# Side-chain replacements in a minibinder against a PucR helix-turn-helix protein

The target was the PucR C-terminal helix-turn-helix domain-containing protein from Streptomyces.

Target sequence: MLLPSPHWVHYADVAPVALMAGDLPAVHDFVAATLGELAQAGPRGATLRETLRTFLTHHRSYAAAAQAMNLHRNSVQYRVQQATALLPDGTHSLDDDFHVRAALLAAHWLGSAVLT

Starting binder sequence: SEIERLVREAVELKKNVNAGDAREKYRRLKKRLEKVLDELEETGGEGVSEEEKKVFLAALAIFPQISQKLKAQ

Predicted structure:
Amino acid sequence: MLLPSPHWVHYADVAPVALMAGDLPAVHDFVAATLGELAQAGPRGATLRETLRTFLTHHRSYAAAAQAMNLHRNSVQYRVQQATALLPDGTHSLDDDFHVRAALLAAHWLGSAVLT
Amino acid sequence: SEIERLVREAVELKKNVNAGDAREKYRRLKKRLEKVLDELEETGGEGVSEEEKKVFLAALAIFPQISQKLKAQ
């Protein structure tokens, strides 16, 4: 299970998994399908994505997100409304917040590689 | 690592989406991925290598494909 030996767990287990997990185009397609127009590159998209990500990671609290971003609550509320309006309709019921949070994290980490 | 195990399980589930327990495996796997996502959001990915980030994000990209196949049944 947890092995202290680094070479068996590290090398042999990682390489085949990495080959099977797919690649950056698959992540790009996931982000594009999940975020829709919110995945567009540029400063407006980046601002809306960061605001929505902060809101979701602060328990959907406008006040907490505003404090974290050093913004007024109304500014956060407006940006969250705009970001949400850019999301595709018909989010899967099994994966409400999960897919959006995952896609926002991918966009945060990978930037233009997964943006449209 | 836990991330590597999650990816292996996601790939295996995608291959075996017609198995009778596939929906249950999907739910359990999703919960485990959600916990990892929570930790990554809280820590900002501190201590997670760039390769592990890519592997985790690949697992997340596989998940909608599994859901679509289960729905098509």
């Amino acid at each position: 299970m947890l092995l202290p030996s680094p070479h068996w767990v590290h090398y042999a287990d990682v390489a085949p998994v990495a080959l099977m997990a797919g690649d950056l185009p698959a992540v790009h397609d996931f982000v594009a399908a999940t975020l829709g127009e919110l995945a567009q590159a540029g400063p407006r998209g980046a601002t809306l994505r960061e605001t929505l990500r902060t809101f979701l990671t602060h328990h959907r609290s406008y006040a907490a997100a505003a404090q974290a971003m050093n913004l007024h609550r109304n500014s956060v509320q407006y940006r969250v409304q705009q970001a949400t309006a850019l999301l595709p309709d018909g989010t899967h019921s099994l994966d409400d917040d999960f897919h959006v949070r995952a896609a926002l994290l991918a966009a945060h980490w990978l930037g233009s590689a997964v943006l449209t | 690592s836990e991330i590597e195990r999650l990816v292996r399980e996601a790939v295996e589930l995608k291959k075996n989406v017609n198995a009778g327990d596939a929906r249950e495996k999907y739910r359990r796997l999703k919960k485990r991925l959600e916990k990892v996502l929570d930790e990554l959001e809280e820590t900002g990915g501190e201590g997670v290598s760039e390769e592990e980030k890519k592997v985790f994000l690949a697992a997340l990209a596989i998940f909608p494909q599994i859901s679509q196949k289960l729905k098509a049944q």

All structures and binding effects described here were inferred by computation, not observed in experiments.

## 1. L60H and F63Q

The variant carrying L60H and F63Q was a far poorer predicted binder than the starting design. On the binder's third helix, Leu60 had packed against target Phe98 and Ala102, and Phe63 against Phe98. With both replaced, no reliable binding arrangement emerged. Putting two polar side chains on a nonpolar patch was the likely cause, and the starting sequence remained the working design.

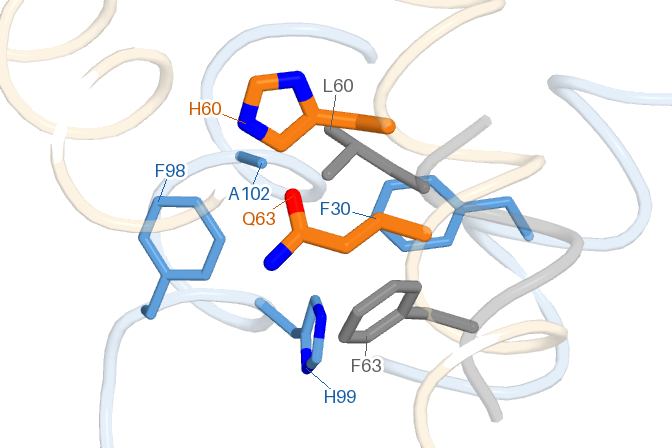
L60H and F63Q near target Phe30, Phe98, His99 and Ala102, with old side chains in gray, new ones in orange and target residues in blue. These views use one predicted model apiece and draw its polar contacts as dashes; the description keeps to bonds found in a majority of the models.

## 2. V11Y and A61M

Predicted affinity decreased with V11Y and A61M, and neither was kept. Val11, on the first helix, had rested on target Met20, whereas tyrosine found no stable partner. Met61 met the same target residues as alanine had, Ala26, Val27 and Phe30, but the binder shifted and its Ala58 left target Ala21. Either larger side chain may have disturbed a close fit.

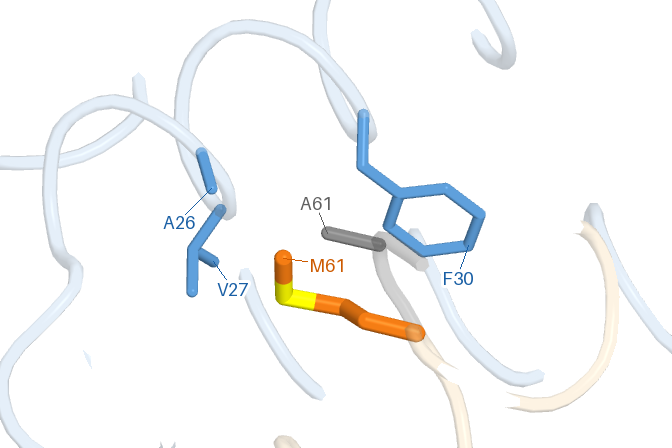
A61M beside target Ala26, Val27 and Phe30.

## 3. D38Y and L40R

Together, D38Y and L40R were predicted to diminish binding severely and were discarded. On the second helix, Asp38 had formed a salt bridge with target Arg101, and Leu40 had lain against target Leu105 and Trp109. The variant could not be placed with confidence. Losing an ion pair and bringing a charge onto a hydrophobic surface were both plausible reasons.

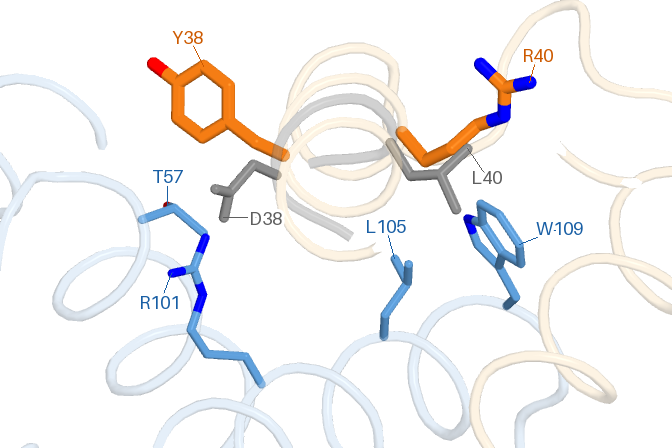
L40R and D38Y with target Thr57, Arg101, Leu105 and Trp109.

## 4. S1Y and L60K

Pairing S1Y with L60K also gave a much poorer predicted binder, leaving the working design unchanged. No dependable model of the complex was obtained. Ser1, at the binder's tip, had made no lasting contact, so suspicion fell on Lys60, whose charge would be costly to bury against target Phe98 and Ala102.

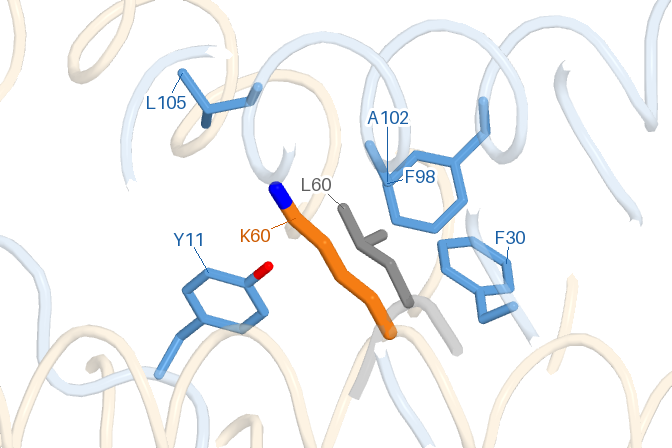
L60K among target Tyr11, Phe30, Phe98, Ala102 and Leu105.

## 5. E4Q and L60A

E4Q and L60A were predicted to boost binding greatly, and this variant became the working design. Glu4, on the first helix, had grazed target Val9, Asp13, Val14 and Val17, while Gln4 brushed only Val17. Ala60 lightly touched target Phe30, Phe98 and Ala102 in place of leucine's firmer packing. The binder moved, and its Ala58 lost target Ala21.

These sparser contacts did not explain the gain. Removing a negative charge near Asp13 may have helped, as may the new seating, but the replacements were not tested separately.

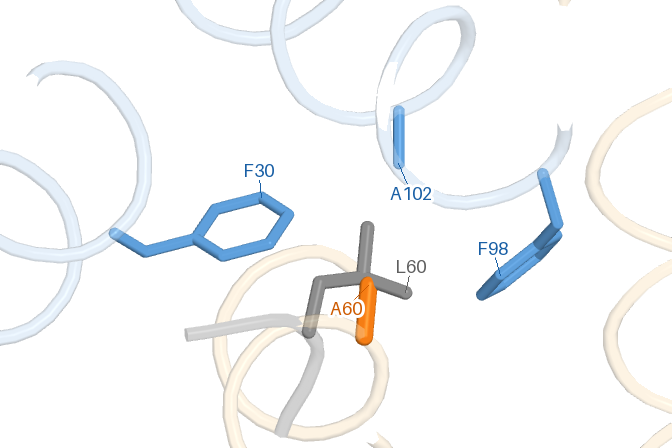
L60A facing target Phe30, Phe98 and Ala102.

## 6. F56M and A60N

With F56M and A60N, predicted affinity fell steeply, so both were dropped. Phe56, on the third helix, had held no consistent target contact, and Ala60 only light ones, yet the variant had no credible bound position. Asparagine was the third polar residue at position 60 to accompany such a loss, suggesting that its hydrophobic surroundings could not satisfy polar groups.

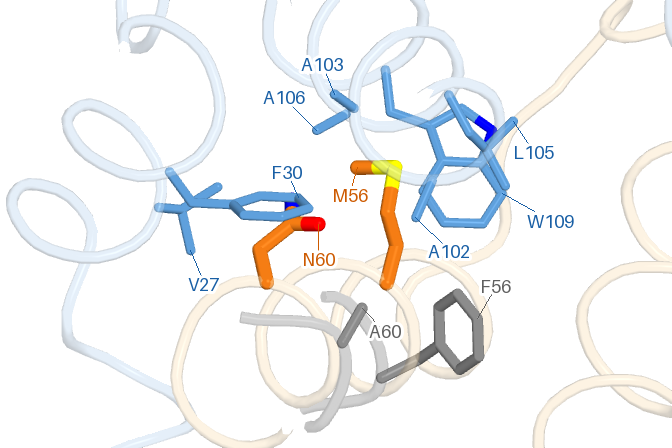
A60N and F56M, laid onto the earlier design's pose, near target Val27, Phe30, Ala102, Leu105 and Ala106.

## 7. V7Y and V55I

The combination of V7Y and V55I was expected to enhance affinity substantially and was carried forward. Val7, on the first helix, had been packing on target Met20. Tyr7 instead lay against target Asp23 and hydrogen-bonded to it, and binder Ala58 also gained contact with Asp23. On the third helix, Ile55 skimmed target Met20, where valine had packed on Ala21. Tyrosine's reach and hydroxyl offered an explanation, though isoleucine's share was unknown.

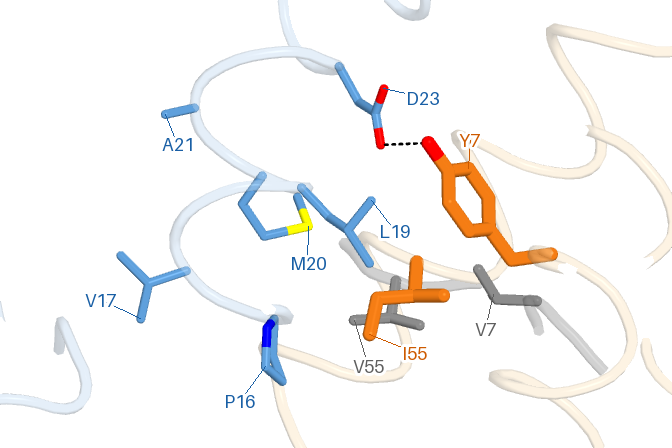
V7Y and V55I beside target Val17, Leu19, Met20, Ala21 and Asp23.

## 8. E41D and A60S

E41D with A60S was predicted to be highly damaging and was set aside. On the second helix, the shorter Asp41 kept the salt bridge to target Arg101 but lost glutamate's packing on target Thr57. Ala60 had by now settled on target Phe98, whereas Ser60 only skirted Phe30, Phe98 and Ala102, and the binder shifted. Even a small hydroxyl may have been unwelcome there, although the lost Thr57 contact could also have mattered.

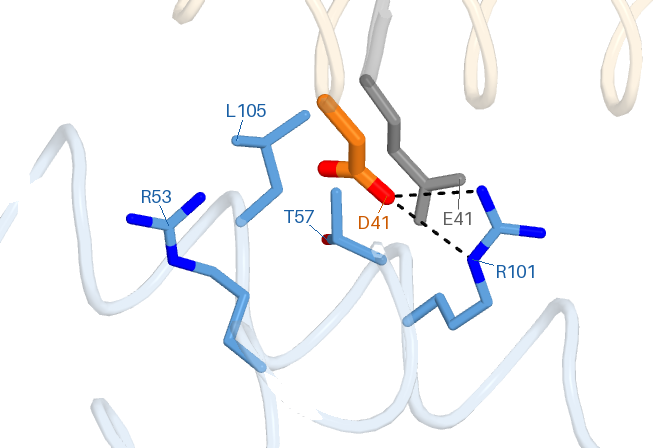
E41D with target Arg53, Thr57, Arg101 and Leu105.

## 9. E34S and P64W

E34S and P64W produced a better predicted binder, which became the working design. Glu34, on the second helix, had packed on target Phe98 but sat near the like-charged Asp96. Serine removed that charge and only just reached Phe98. On the third helix, Trp64 kept proline's contacts with target Phe30 and His99 and added Ala33.

Elsewhere, binder Tyr26 gained a hydrogen bond to target Asp95, binder Lys30 packed on Asp95, and binder Ala61 on target Ala26. Reduced repulsion, broader aromatic packing and removal of a helix-straining proline could each have contributed.

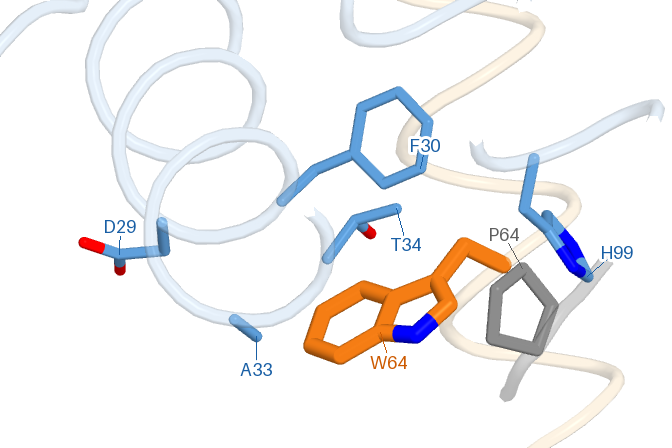
P64W near target Asp29, Phe30, Ala33, Thr34 and His99.

## 10. E51M and K53R

Predicted affinity was essentially unchanged by E51M and K53R, both on the third helix, and neither was adopted. Met51 reached target Leu19, where glutamate had lacked a regular partner, and Arg53 lay on target Trp109 as lysine had. Binder Tyr26 and Lys30 lost target Asp95, perhaps offsetting the added hydrophobic contact.

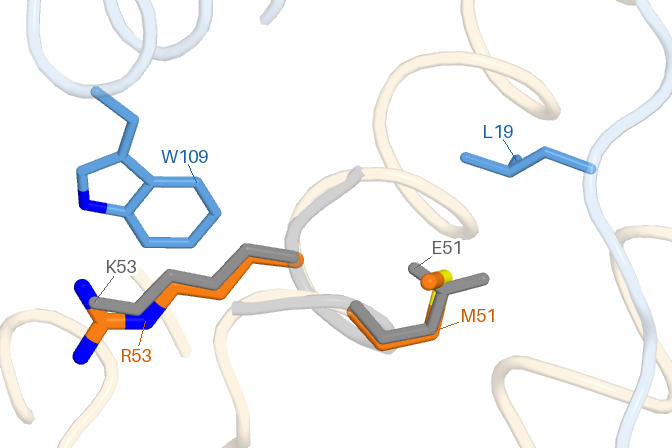
E51M and K53R with target Leu19 and Trp109.

## 11. S34F and S67N

S34F and S67N were predicted to be tolerated, without displacing the working design. Phe34 packed on target Phe98 and the third helix's Asn67 on target His99, each of which serine had only grazed. Binder Leu37, however, lost target Ala102. Extra contact around this patch apparently added little overall.

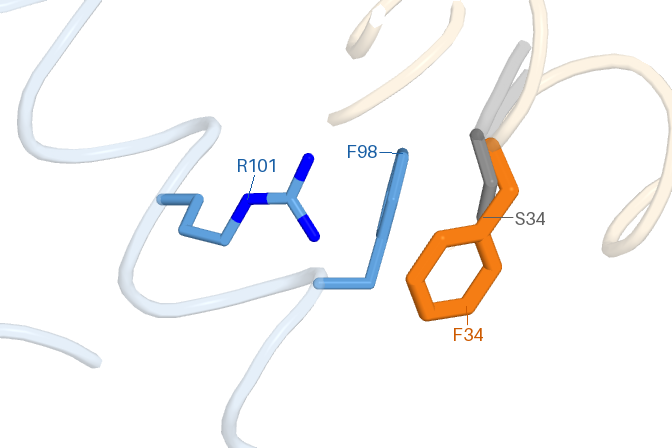
S34F beside target Phe98 and Arg101.

## 12. Q4F and A60L

The variant with Q4F and A60L was a comparable predicted binder and was not retained. Phe4 gave up glutamine's packing on target Val17, while Leu60 added target Ala102 to alanine's contact with Phe98. Binder Lys30 and Ser34 gained Phe98, and Leu57 gained target Leu105. Meanwhile, binder Tyr7 and Arg8 lost Val17, and Lys54 lost target Leu19. Leucine could evidently fit here, suggesting that nonpolar character mattered more than smallness at position 60.

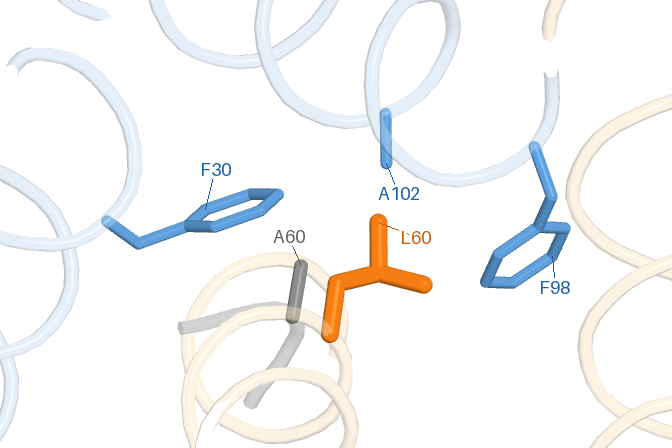
A60L facing target Phe30, Phe98 and Ala102.

## 13. Q4N and K30E

Q4N and K30E had no appreciable effect on predicted affinity, so the working design stood. Asn4 preserved glutamine's packing on target Val17. On the second helix, Glu30 abandoned lysine's contact with target Asp95 and brushed Phe98, while binder Phe56 gained packing on Phe98. That even a charge reversal was accepted suggested that the Lys30 contact was dispensable.

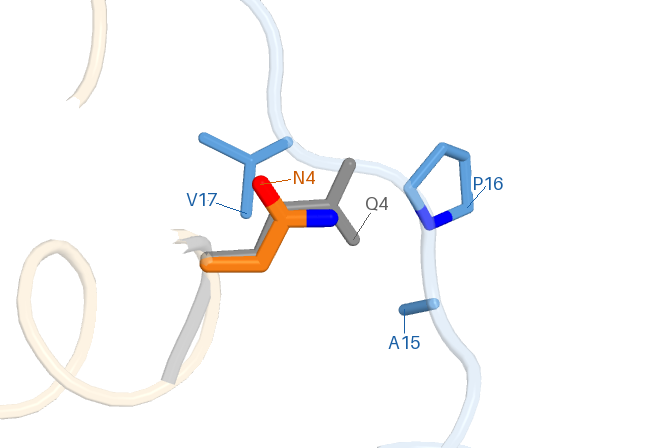
Q4N near target Ala15, Pro16 and Val17.

## 14. E41D and F63Y

Combining E41D with F63Y was predicted to be neutral, and the pair was not kept. This time Asp41 retained both the packing on target Thr57 and the salt bridge to Arg101. Tyr63 covered target Phe98 and His99 as phenylalanine had. Binder Arg8 gained a hydrogen bond to the backbone of target Asp13, and Trp64 reached target Asp29. Tolerance of aspartate here pointed to Ser60 as the likelier problem in variant 8.

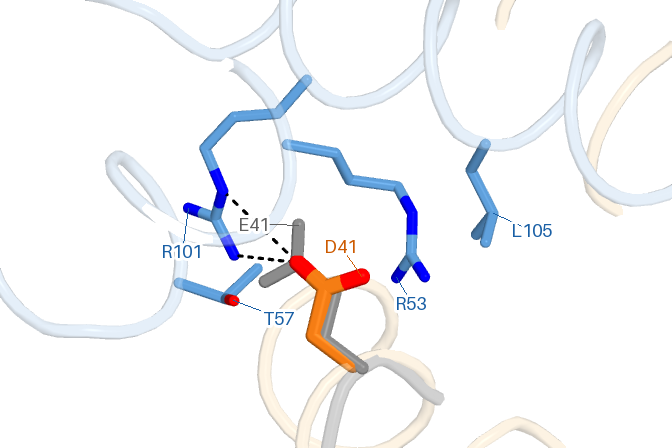
E41D amid target Arg53, Thr57, Arg101 and Leu105.

## 15. G44Q and K71Y

Predicted binding stayed about level with G44Q and K71Y, which were left behind. Gln44, in the loop after the second helix, touched target Trp109 as faintly as glycine had. Near the binder's end, Tyr71 lost lysine's glancing contacts with target Ser93 and Leu94. Both positions seemed peripheral, and the Asp95 contacts of binder Tyr26 and Lys30 disappeared without evident cost.

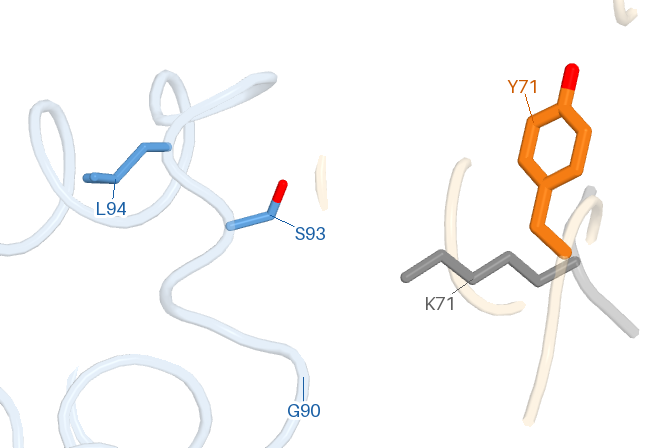
K71Y near target Gly90, Ser93 and Leu94.

## 16. Y26F and K53F

Y26F together with K53F was expected to reduce affinity, and the working design was retained. Lacking a hydroxyl, Phe26 on the second helix lost the hydrogen bond to target Asp95. Phe53 spread over target Leu105, Trp109 and Leu110, where lysine had met only Trp109. However, binder Leu40 lost Trp109, Arg8 lost target Val17, and Lys30 lost Asp95.

Because the Asp95 contacts had vanished harmlessly in other variants, their loss alone was an unconvincing explanation. The new ring at position 53 may have crowded Leu40 away from Trp109.

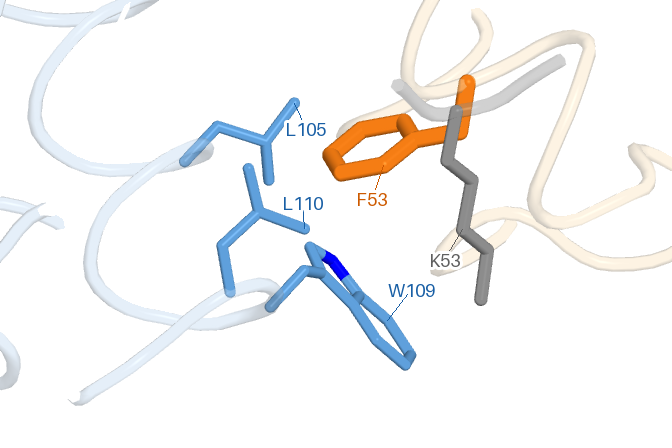
K53F against target Leu105, Trp109 and Leu110.

## 17. S34E and F63L

S34E and F63L left predicted affinity much as it was and were not carried forward. The restored Glu34 packed on target Phe98 and formed a salt bridge with Arg101, but approached the like-charged Asp97, effects that may have cancelled. Leu63 kept Phe98 while losing target His99. Binder Tyr26 and Lys30 left target Asp95, with Lys30 moving onto Phe98. Glutamate's acceptability hinted that P64W had mattered more than E34S in variant 9.

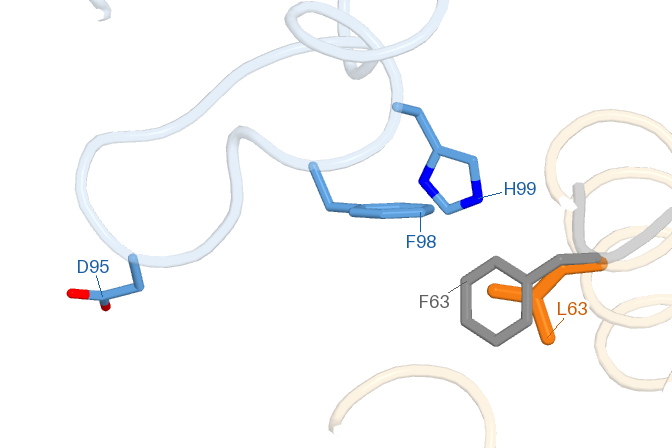
F63L with target Asp95, Phe98 and His99.

## 18. L57A and A58K

The third-helix replacements L57A and A58K gave an equivalent predicted binder and were not adopted. Leu57 had contacted target Val27, Ala106, Trp109 and Leu110, of which alanine kept only Val27. Lys58 exchanged alanine's contact with target Asp23 for packing on Leu24 and Val27 and a hydrogen bond to the Met20 backbone.

Binder Tyr7 lost Val17 and Asp23, while Gln4 gained Met20, and Glu51 and Lys54 gained target Ala21. The new contacts probably compensated, so the result did not show that Leu57 was expendable alone.

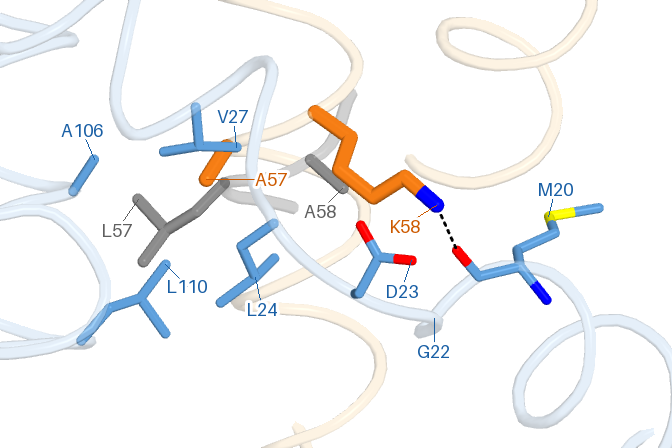
A58K and L57A among target Met20, Asp23, Leu24, Val27, Ala106 and Leu110.

## 19. K30Y and L37Y

K30Y and L37Y, both on the second helix, were predicted to be tolerated without benefit and were not kept. Tyr30 packed on target Phe98 instead of Asp95. Tyr37 retained leucine's contacts with target Phe98 and Arg101 but traded Ala102 for Leu105, which binder Leu57 also gained and Leu40 lost. Binder Glu41 moved its salt bridge from Arg101 to target Arg53. The contacts seemed to have been redistributed with no net gain.

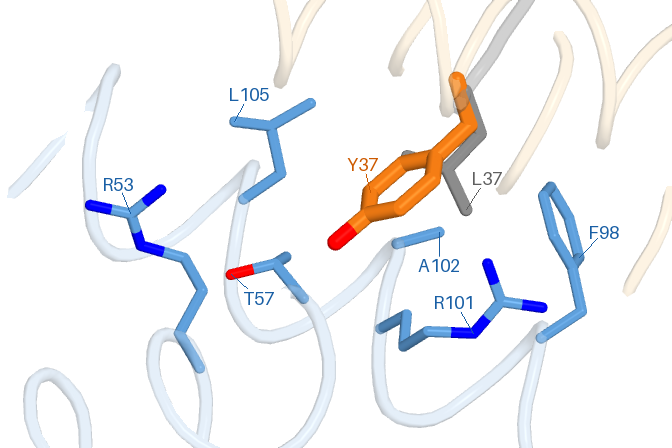
L37Y with target Arg53, Thr57, Phe98, Arg101, Ala102 and Leu105.

## The resulting design and what the target favored

Variant 9 was the best design overall, carrying E4Q, V7Y, E34S, V55I, L60A and P64W. It was a far better predicted binder than the starting design, with a confidently modelled interface.

Final binder sequence: SEIQRLYREAVELKKNVNAGDAREKYRRLKKRLSKVLDELEETGGEGVSEEEKKIFLAAAAIFWQISQKLKAQ

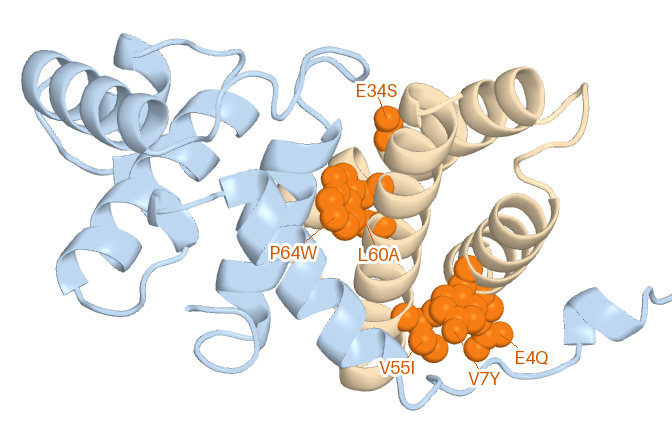
The whole final complex, with the target in pale blue, the binder in pale orange and side chains that differ from the start as orange spheres.

The predictions favored a hydrophobic center. Binder Leu33, Leu37, Ala60 and Phe63 surrounded target Phe98, while Leu40 and Leu57 packed on the patch around target Trp109. Ala61 and Trp64 covered target Phe30. Position 60 showed the clearest preference: alanine or leucine served, whereas every variant with histidine, lysine, asparagine or serine there was a far poorer predicted binder. Position 63 accepted phenylalanine, tyrosine or leucine.

Around that center, the predictions favored acidic binder residues at positions 38 and 41 facing target Arg101, tyrosine at 7 reaching target Asp23, and a neutral amide at 4 beside target Val17. Lysine or arginine suited position 53, while positions 30 and 34 accepted varied chemistry.

Since replacements came in pairs, individual assignments remained inferences. The predictions argued most strongly against polar groups at position 60, and more tentatively against a charge at 40, loss of the acid at 38, added bulk at 11 or 61, and an aromatic ring at 53.